The target is the N-terminal DNA-binding domain of an iron-dependent repressor from Bacillota.

Target sequence: MNIHESAEDYLEKILMLQEQKGSVRSIDIAVAMGFSKPSVSVAMKNLRENGYISMDPDGFIKLEQPGMEIAQRIYGRHRKLTAFLWR

Starting antibody Fv, with heavy (HC) and light (LC) chains each numbered sequentially: VH: EVQLVESGGGLVQPGGSLRLSCVASGLTVGDYRMSWVRQAPGKGLEWVSAIRRGDDRTYYSDSVKGRFTISRDSSMNTLYLQMDSLRVEDTAVYFCARETSYISSESGLELYAIDYWGQGTLVTVSS VL: QSVVTQPPSVSAAPGQKVTISCSGGSFNPNTISFSWYQQLPGTAPKLLIYDNSKRASGIPDRFSGSKSGTSATLDITGLQTGDEADYYCGTSDFFRSDTVFGGGTKLTVL

Backbone model:
Amino acid sequence: MNIHESAEDYLEKILMLQEQKGSVRSIDIAVAMGFSKPSVSVAMKNLRENGYISMDPDGFIKLEQPGMEIAQRIYGRHRKLTAFLWR
Amino acid sequence: EVQLVESGGGLVQPGGSLRLSCVASGLTVGDYRMSWVRQAPGKGLEWVSAIRRGDDRTYYSDSVKGRFTISRDSSMNTLYLQMDSLRVEDTAVYFCARETSYISSESGLELYAIDYWGQGTLVTVSS
Amino acid sequence: QSVVTQPPSVSAAPGQKVTISCSGGSFNPNTISFSWYQQLPGTAPKLLIYDNSKRASGIPDRFSGSKSGTSATLDITGLQTGDEADYYCGTSDFFRSDTVFGGGTKLTVL
Repeated sequence: MNIHESAEDYLEKILMLQEQKGSVRSIDIAVAMGFSKPSVSVAMKNLRENGYISMDPDGFIKLEQPGMEIAQRIYGRHRKLTAFLWR
Repeated sequence: EVQLVESGGGLVQPGGSLRLSCVASGLTVGDYRMSWVRQAPGKGLEWVSAIRRGDDRTYYSDSVKGRFTISRDSSMNTLYLQMDSLRVEDTAVYFCARETSYISSESGLELYAIDYWGQGTLVTVSS
Repeated sequence: QSVVTQPPSVSAAPGQKVTISCSGGSFNPNTISFSWYQQLPGTAPKLLIYDNSKRASGIPDRFSGSKSGTSATLDITGLQTGDEADYYCGTSDFFRSDTVFGGGTKLTVL
């Protein structure tokens, strides 16, 4: 089981999955992170209520500007490190 | 039995550098979120820095960001704090800390608490 | 910077009960949990309570914690002279990477 600590992990994963698949639902996040559906549901609710994401009627997740800024900062750092190691 | 033993403290002039070490036994430092917490003489606890398990993502308080660097060496089972550009206000006992995660019974969210503390090492920054 | 507030001191007689408060009024009540740490004179802190009310291993049940919104309390019953210490609340929050400690409360057993 992966232990992940923060809203940052969820926001980063949403961005990564968006780039890979074009669209993201809560189930995609649960599968990718190895978390239970209830845990992901609680996290998504809190991210939505605090303005980091939104969800359309079909359950597809969109990063709002505050969520995108965090996700891009972290994902950009991850991409730089990965590119360095792959010289 | 879990133990965290800090070393590397001492007297240093403002602008100087110091590296703190925290040698762990009874745990593997790479398996846990690890942190540094400091306490100025006669004052309260102040969180300084943390390193998360897995990808070693690092976090810093605004008071030390850009001057301090947290790291770990899994082969030596040791956590480090590199302190550069030291200031008089950095004078404190520095504690090494292990954090453990839990699923909060109220919120259902994964959160952390510090479940082990070292005994601390004193850093004095003085002319 | 978020502030967590504790009274600077409390006191009570041996055998009595004391309550130590902790307020994080700027935090989101739905994403925060509190922990409590005891620091005996000249020693490192020790975890007493995590997740608002759960006792750490080996902590007797005369120590108990609770949370209401963004406020937390630590109750110590059956006070002993060995309970004289500084007590800190600390926060863990889903949206934060740091622990924000209260300023600490000095407990005197008279």

All structures and binding effects described here are predictions, as none of these antibodies has been made or assayed.

## Design 1: HC 110

Replacing HC glutamate 110 with lysine, in CDR-H3, is computed to be highly favorable. The glutamate only grazes target His4 and Phe35, whereas the lysine forms a backbone hydrogen bond with target Ser6. HC Arg52 and Tyr112 also gain polar contacts with target Glu5. This target helix is acidic, so reversing a nearby negative charge plausibly relieves repulsion. The replacement is carried forward.

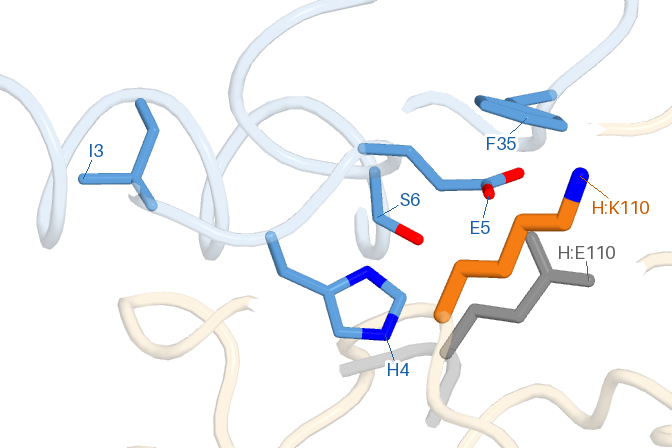
HC glutamate 110 to lysine near target Ile3, His4, Glu5, Ser6 and Phe35, with the old side chain gray, the new one orange and target residues blue. Dashes in these pictures mark polar contacts in a single prediction; the text follows the consensus of the predictions, so the two can differ.

## Design 2: HC 54 and LC 93

With HC glycine 54 changed to asparagine and LC aspartate 93 to alanine, the design ranks far worse than the best design so far. No reliable binding pose emerges. The CDR-H2 glycine has no stable target contact and the CDR-L3 aspartate only brushes target His4, so lost contacts explain little. Either residue might support the shape of its loop.

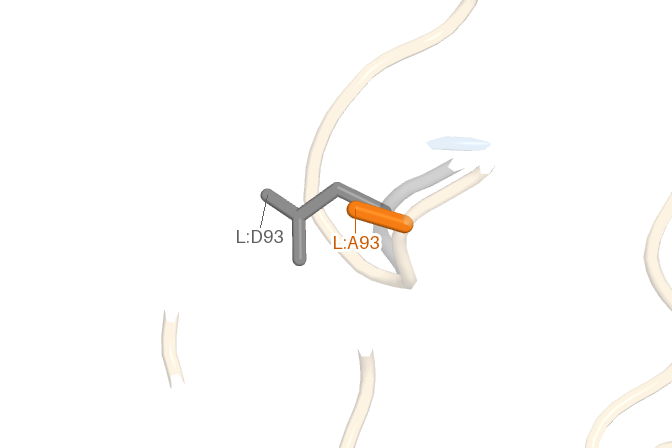
LC aspartate 93 to alanine, with no target residue near enough to show.

## Design 3: HC 55 and HC 113

HC aspartate 55 to serine, together with HC alanine 113 to isoleucine, ranks far better. The CDR-H2 aspartate lies at the edge of target Arg77, and neither new residue makes a steady target contact. Nearby, HC Arg52 trades its salt bridge with target Glu5 for bridges with Glu8 and Glu12, while HC Arg57 loses its bridge with target Asp9.

The benefit appears indirect, perhaps through reduced negative charge or a repositioned loop, and cannot be assigned to either replacement. Both join HC Lys110 in the best design so far.

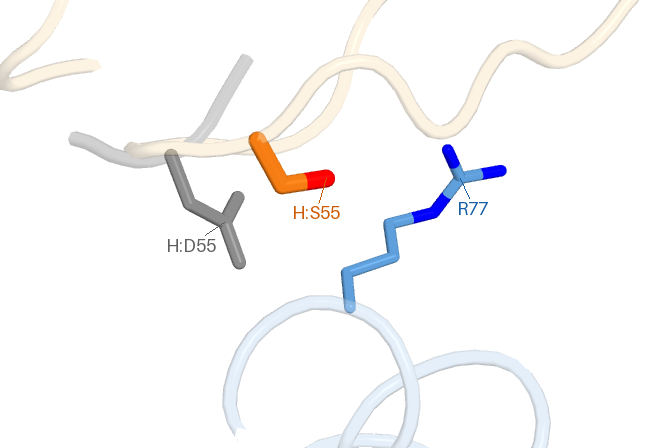
HC aspartate 55 to serine beside target Arg77.

## Design 4: LC 93 and LC 96

Changing LC aspartate 93 to alanine and LC arginine 96 to serine is computed to be strongly unfavorable. Both CDR-L3 positions only skim the target around His4, before and after, so the contacts do not explain the result. The alanine also appears in design 2, which hints at a structural role for the aspartate, but neither design isolates it.

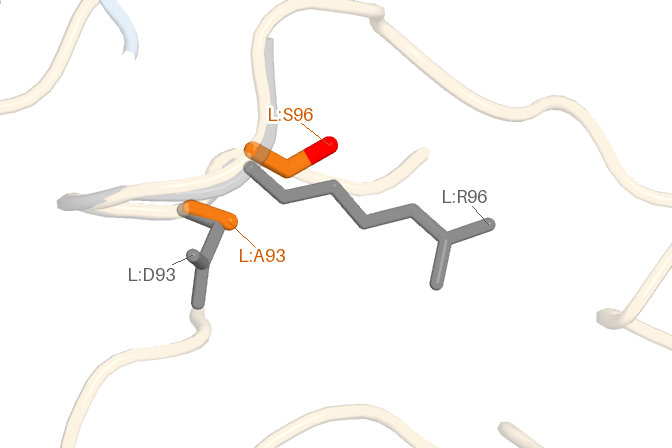
LC aspartate 93 to alanine and arginine 96 to serine, with no target residue within drawing range.

## Design 5: HC 103 and LC 97

The combination of HC isoleucine 103 to alanine and LC serine 97 to threonine ranks far worse. The complex can no longer be modeled with confidence. In the best design so far, the CDR-H3 isoleucine rests against target Phe35 and the CDR-L3 serine against target Ile3. Alanine may be too short to reach the aromatic ring, or branched threonine may crowd its site.

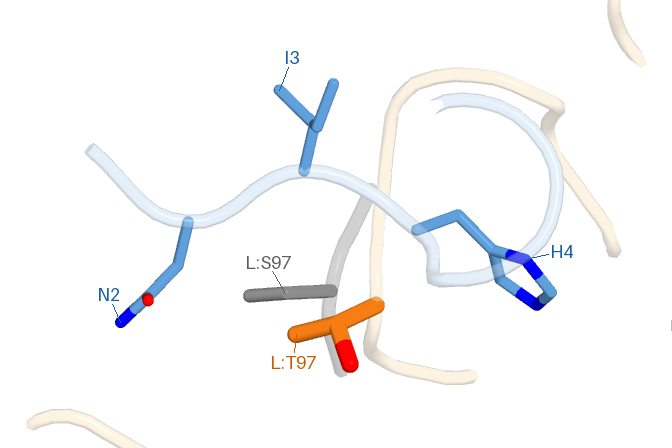
LC serine 97 to threonine near target Asn2, Ile3 and His4.

## Design 6: HC 33 and HC 59

HC arginine 33 to leucine and HC tyrosine 59 to leucine are together computed to be very unfavorable. The prediction settles on no dependable pose. The CDR-H1 arginine normally forms a salt bridge with target Glu5, and the CDR-H2 tyrosine lies against target Glu8 and hydrogen-bonds to it. Leucine can supply neither polar interaction, which probably leaves these carboxylates poorly matched.

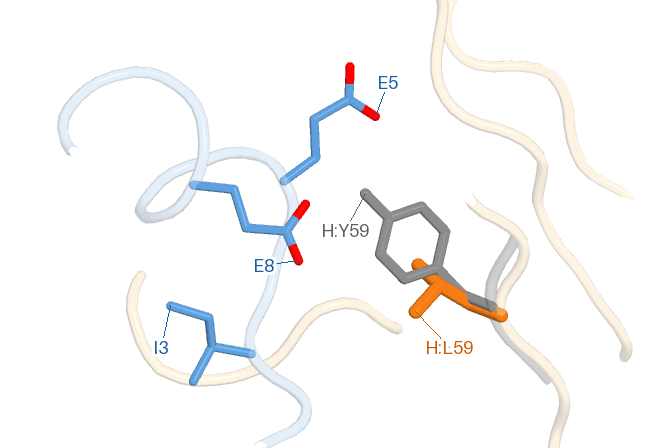
HC tyrosine 59 to leucine, overlaid on the earlier design's pose, with target Ile3, Glu5 and Glu8.

## Design 7: LC 96

On its own, LC arginine 96 to proline ranks far worse. A marginal contact with target His4 becomes an equally marginal one with Asn2. Although some contacts form elsewhere, hydrogen bonds disappear between LC Phe94 and target Ala7, HC Lys110 and target Ser6, and HC Tyr112 and target Glu5. Proline may distort CDR-L3, and the lost positive charge could also matter against an acidic surface.

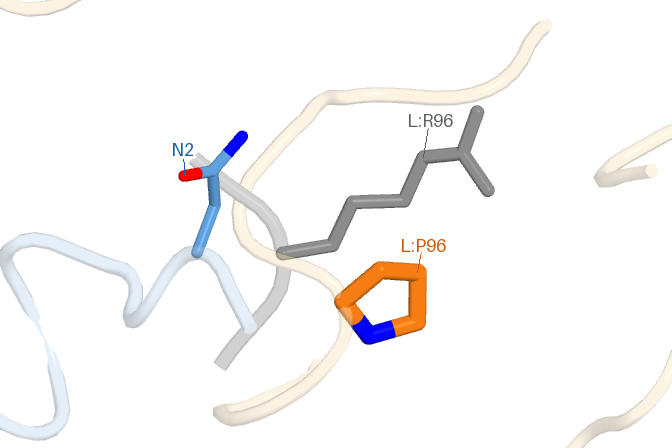
LC arginine 96 to proline beside target Asn2.

## Design 8: LC 95

The design carrying LC phenylalanine 95 to isoleucine ranks worse. The CDR-L3 phenylalanine fills a site formed by target Ala7, Asn46, Leu47, Asn50 and Tyr52, while its backbone hydrogen-bonds to that of target His4. Isoleucine keeps the backbone bond but packs only against Tyr52. A smaller, branched side chain apparently cannot cover the surface that the flat ring does.

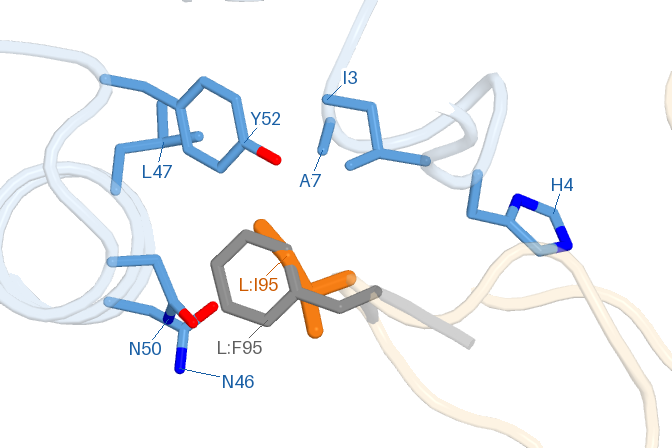
LC phenylalanine 95 to isoleucine among target Ile3, His4, Ala7, Asn46, Leu47, Asn50 and Tyr52.

## Design 9: LC 95

LC phenylalanine 95 to leucine is computed to be strongly unfavorable. Leucine loses both the ring's packing and the backbone bond to target His4, leaving only glancing contacts with the target's N-terminal residues and Asn50. The salt bridge between HC Lys110 and target Asp9 goes as well. Taken with the isoleucine result, this suggests that the site needs aromatic size and shape beyond simple hydrophobicity.

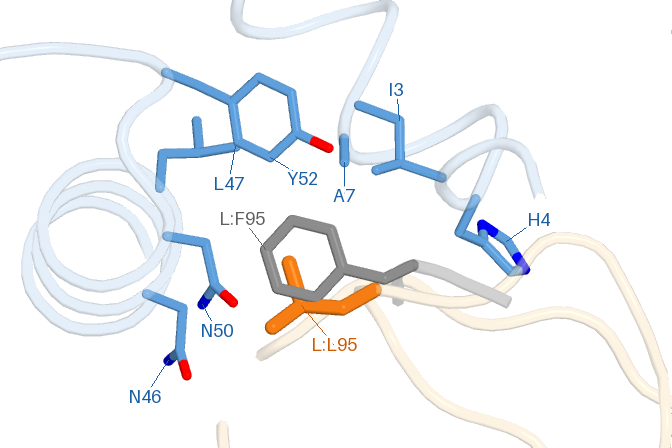
LC phenylalanine 95 to leucine with target Ile3, His4, Ala7, Asn46, Leu47, Asn50 and Tyr52.

## Design 10: HC 59 and LC 96

Pairing HC tyrosine 59 to glutamate with LC arginine 96 to isoleucine gives a design that ranks much worse. The tyrosine's packing and hydrogen bond with target Glu8 vanish, and the glutamate makes only faint contact with target Asn2 through Glu5. LC position 96 stays peripheral to target His4. Both replacements make the antibody more negative, a likely disadvantage here, though their effects are not separated.

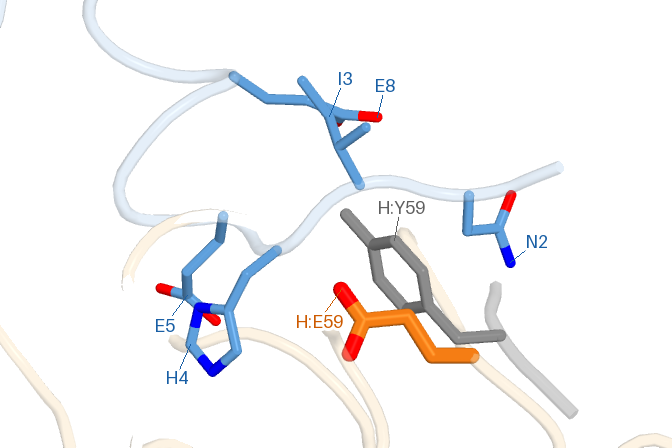
HC tyrosine 59 to glutamate near target Asn2, Ile3, His4, Glu5 and Glu8.

## Design 11: HC 56 and HC 112

A strongly unfavorable result is computed for HC aspartate 56 to isoleucine with HC tyrosine 112 to lysine. No credible pose is found. The CDR-H2 aspartate ordinarily pairs with target Arg77. The CDR-H3 tyrosine lies across target His4, Glu5 and Ser6 and hydrogen-bonds to Glu5 and Asp9. Lysine suits the local charge but probably cannot reproduce that fit, although the isoleucine may share responsibility.

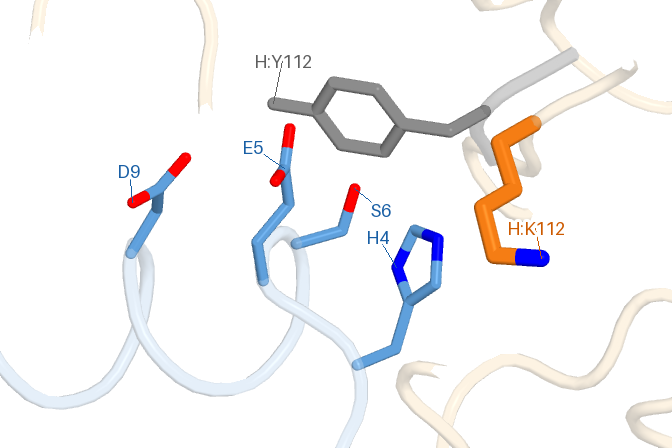
HC tyrosine 112 to lysine against target His4, Glu5, Ser6 and Asp9.

## Design 12: HC 52 and HC 109

When HC arginine 52 becomes lysine and HC leucine 109 becomes isoleucine, the design ranks far worse. The CDR-H2 arginine bridges target Glu8, Asp9 and Glu12 and touches Ile74. Lysine instead bridges Glu5 and Asp9, with HC Arg57 taking over some of the vacated contacts. In CDR-H3, isoleucine retains the leucine's contact with target Val42 but loses Ala43. Both replacements preserve chemical class, so geometry seems to matter, whether that of the broad guanidinium group, the leucine or both.

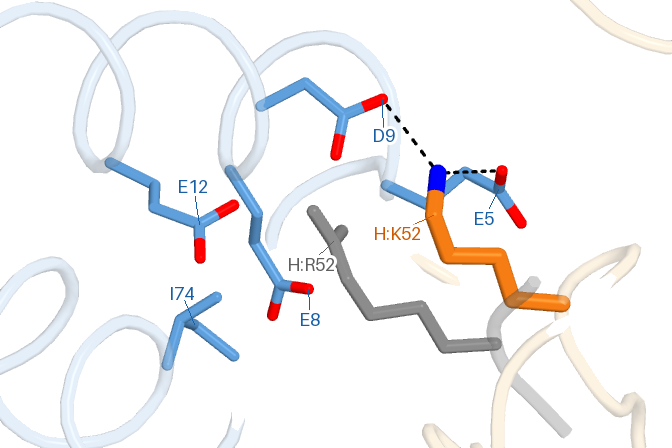
HC arginine 52 to lysine with target Glu5, Glu8, Asp9, Glu12 and Ile74.

## Design 13: LC 97

LC serine 97 to tyrosine is computed to be highly unfavorable. Tyrosine keeps the serine's contact with target Ile3 and adds Asn2, so the contact pattern gives no clear reason for the decline. A bulky ring may be awkward between CDR-L3 and the target's N-terminal loop.

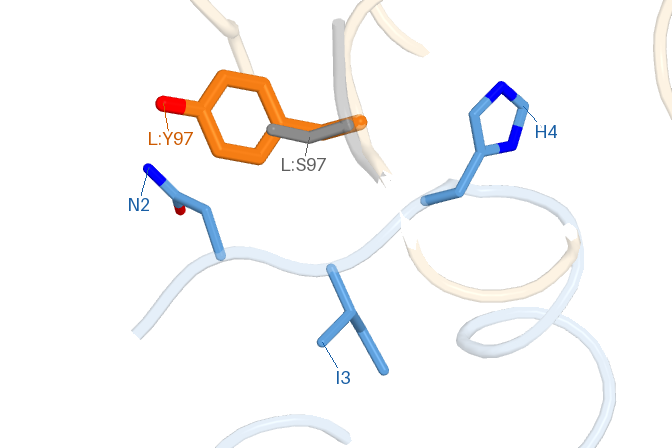
LC serine 97 to tyrosine next to target Asn2, Ile3 and His4.

## Design 14: HC 53 and HC 111

Introducing HC arginine 53 to lysine alongside HC leucine 111 to histidine makes the design rank far worse. The CDR-H2 arginine's backbone hydrogen bond with target Glu5 dwindles to a slight touch, while CDR-H3 position 111 remains at the fringe of target Ser6. Salt bridges from HC Arg52 to target Glu8 and HC Asp56 to target Arg77 are also lost. One or both replacements may unsettle the surrounding loops.

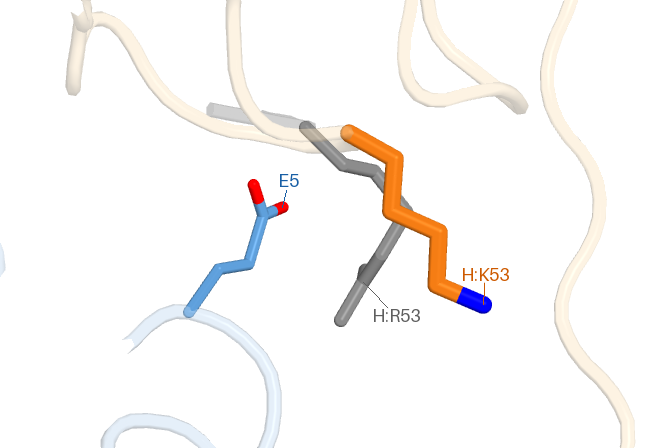
HC arginine 53 to lysine beside target Glu5.

## Design 15: HC 56

HC aspartate 56 to asparagine ranks about level with the best design so far. The neutral amide gives up the packing and salt bridge with target Arg77, which therefore seem dispensable. Removing negative charge near the acidic helix may offset their loss. This points toward the tyrosine replacement in design 11, although isoleucine at HC 56 is never examined alone. The aspartate is retained.

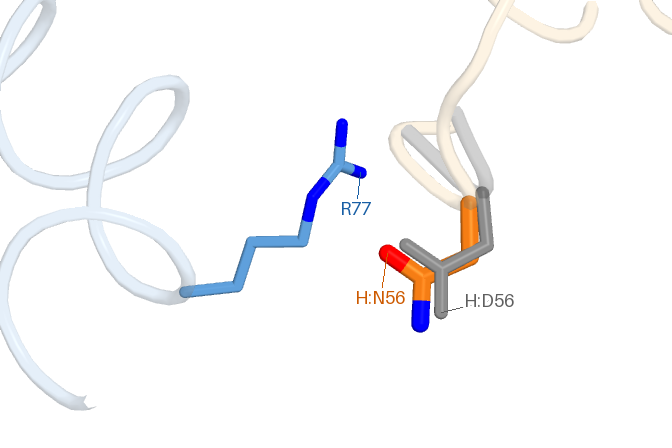
HC aspartate 56 to asparagine near target Arg77.

## Design 16: HC 103 and HC 107

Together, HC isoleucine 103 to threonine and HC serine 107 to lysine are computed to be very unfavorable. Threonine loses the isoleucine's contact with target Phe35. The lysine, also in CDR-H3, only brushes target Ser39 and Val42 and finds no salt-bridge partner. As in design 5, the result is consistent with a need for a sizable nonpolar residue at HC 103, without isolating that position.

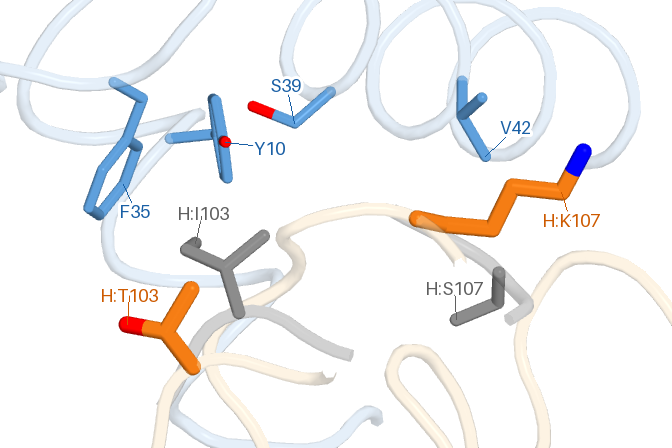
HC isoleucine 103 to threonine and serine 107 to lysine, with target Tyr10, Phe35, Ser39 and Val42.

## Design 17: HC 110

Changing HC lysine 110 to asparagine ranks far worse. In the best design so far, the lysine lies along target Tyr10 and Phe35, forms a salt bridge with Asp9 and keeps its backbone bond with Ser6. Asparagine contacts target Glu5 instead, the pose shifts, and HC Arg33 loses its salt bridge to that glutamate. Since glutamate and asparagine both fare worse than lysine, the site appears to reward a long, positively charged side chain.

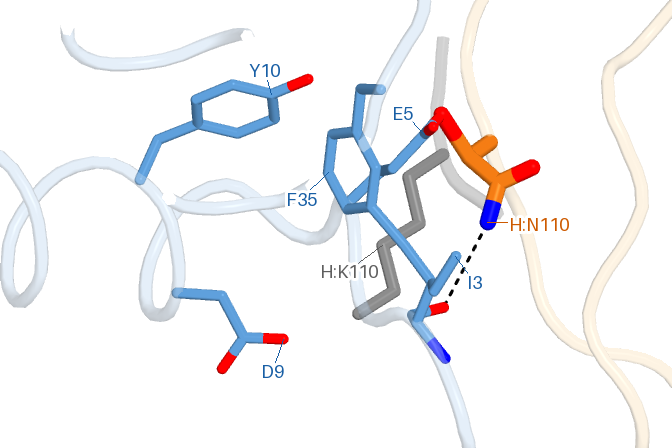
HC lysine 110 to asparagine among target Ile3, Glu5, Asp9, Tyr10 and Phe35.

## Design 18: HC 51 and LC 97

HC isoleucine 51 to valine, combined with LC serine 97 to phenylalanine, is computed to be strongly unfavorable. The CDR-H2 valine loses a faint contact with target Glu5, and the phenylalanine meets target Asn2 in place of Ile3. These modest changes explain little. The outcome echoes tyrosine at LC 97, although the valine may contribute.

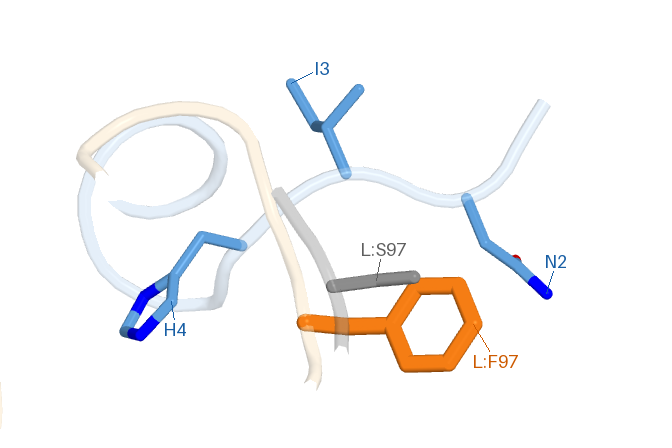
LC serine 97 to phenylalanine near target Asn2, Ile3 and His4.

## The best design and the target's preferences

Design 3 is the best overall, carrying HC glutamate 110 to lysine, aspartate 55 to serine and alanine 113 to isoleucine. It ranks far better than the starting antibody, and its interface is predicted with confidence.

Final sequence: VH: EVQLVESGGGLVQPGGSLRLSCVASGLTVGDYRMSWVRQAPGKGLEWVSAIRRGSDRTYYSDSVKGRFTISRDSSMNTLYLQMDSLRVEDTAVYFCARETSYISSESGLKLYIIDYWGQGTLVTVSS VL: QSVVTQPPSVSAAPGQKVTISCSGGSFNPNTISFSWYQQLPGTAPKLLIYDNSKRASGIPDRFSGSKSGTSATLDITGLQTGDEADYYCGTSDFFRSDTVFGGGTKLTVL

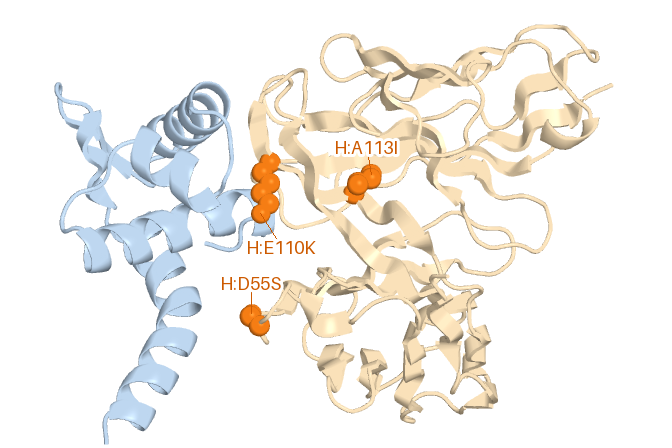
The final complex, with the target pale blue, the antibody pale orange and side chains that differ from the start as orange spheres.

The predictions favor positive and hydrogen-bonding side chains against the target's acidic helix at Glu5, Glu8, Asp9 and Glu12. HC Arg33, Arg52, Arg57 and Lys110 supply the charge, while HC Tyr59 and Tyr112 combine packing with hydrogen bonds. The evidence is most direct for HC Lys110, whose long chain also reaches target Tyr10 and Phe35.

Around target Ala7 and Leu47, the models favor the aromatic pair LC Phe94 and Phe95, though only the latter is varied. Nonpolar HC Ile103 and Leu109 cover target Phe35 and Val42–Ala43, respectively, with support coming only from paired replacements. The salt bridge to target Arg77 appears optional.

The predictions argue against negative charge facing the acidic helix, aliphatic substitutes at LC 95, proline at LC 96 and enlargement of LC Ser97. They also suggest caution with LC Asp93 and with seemingly conservative changes in the heavy-chain loops, where keeping a residue's chemical class need not preserve its fit.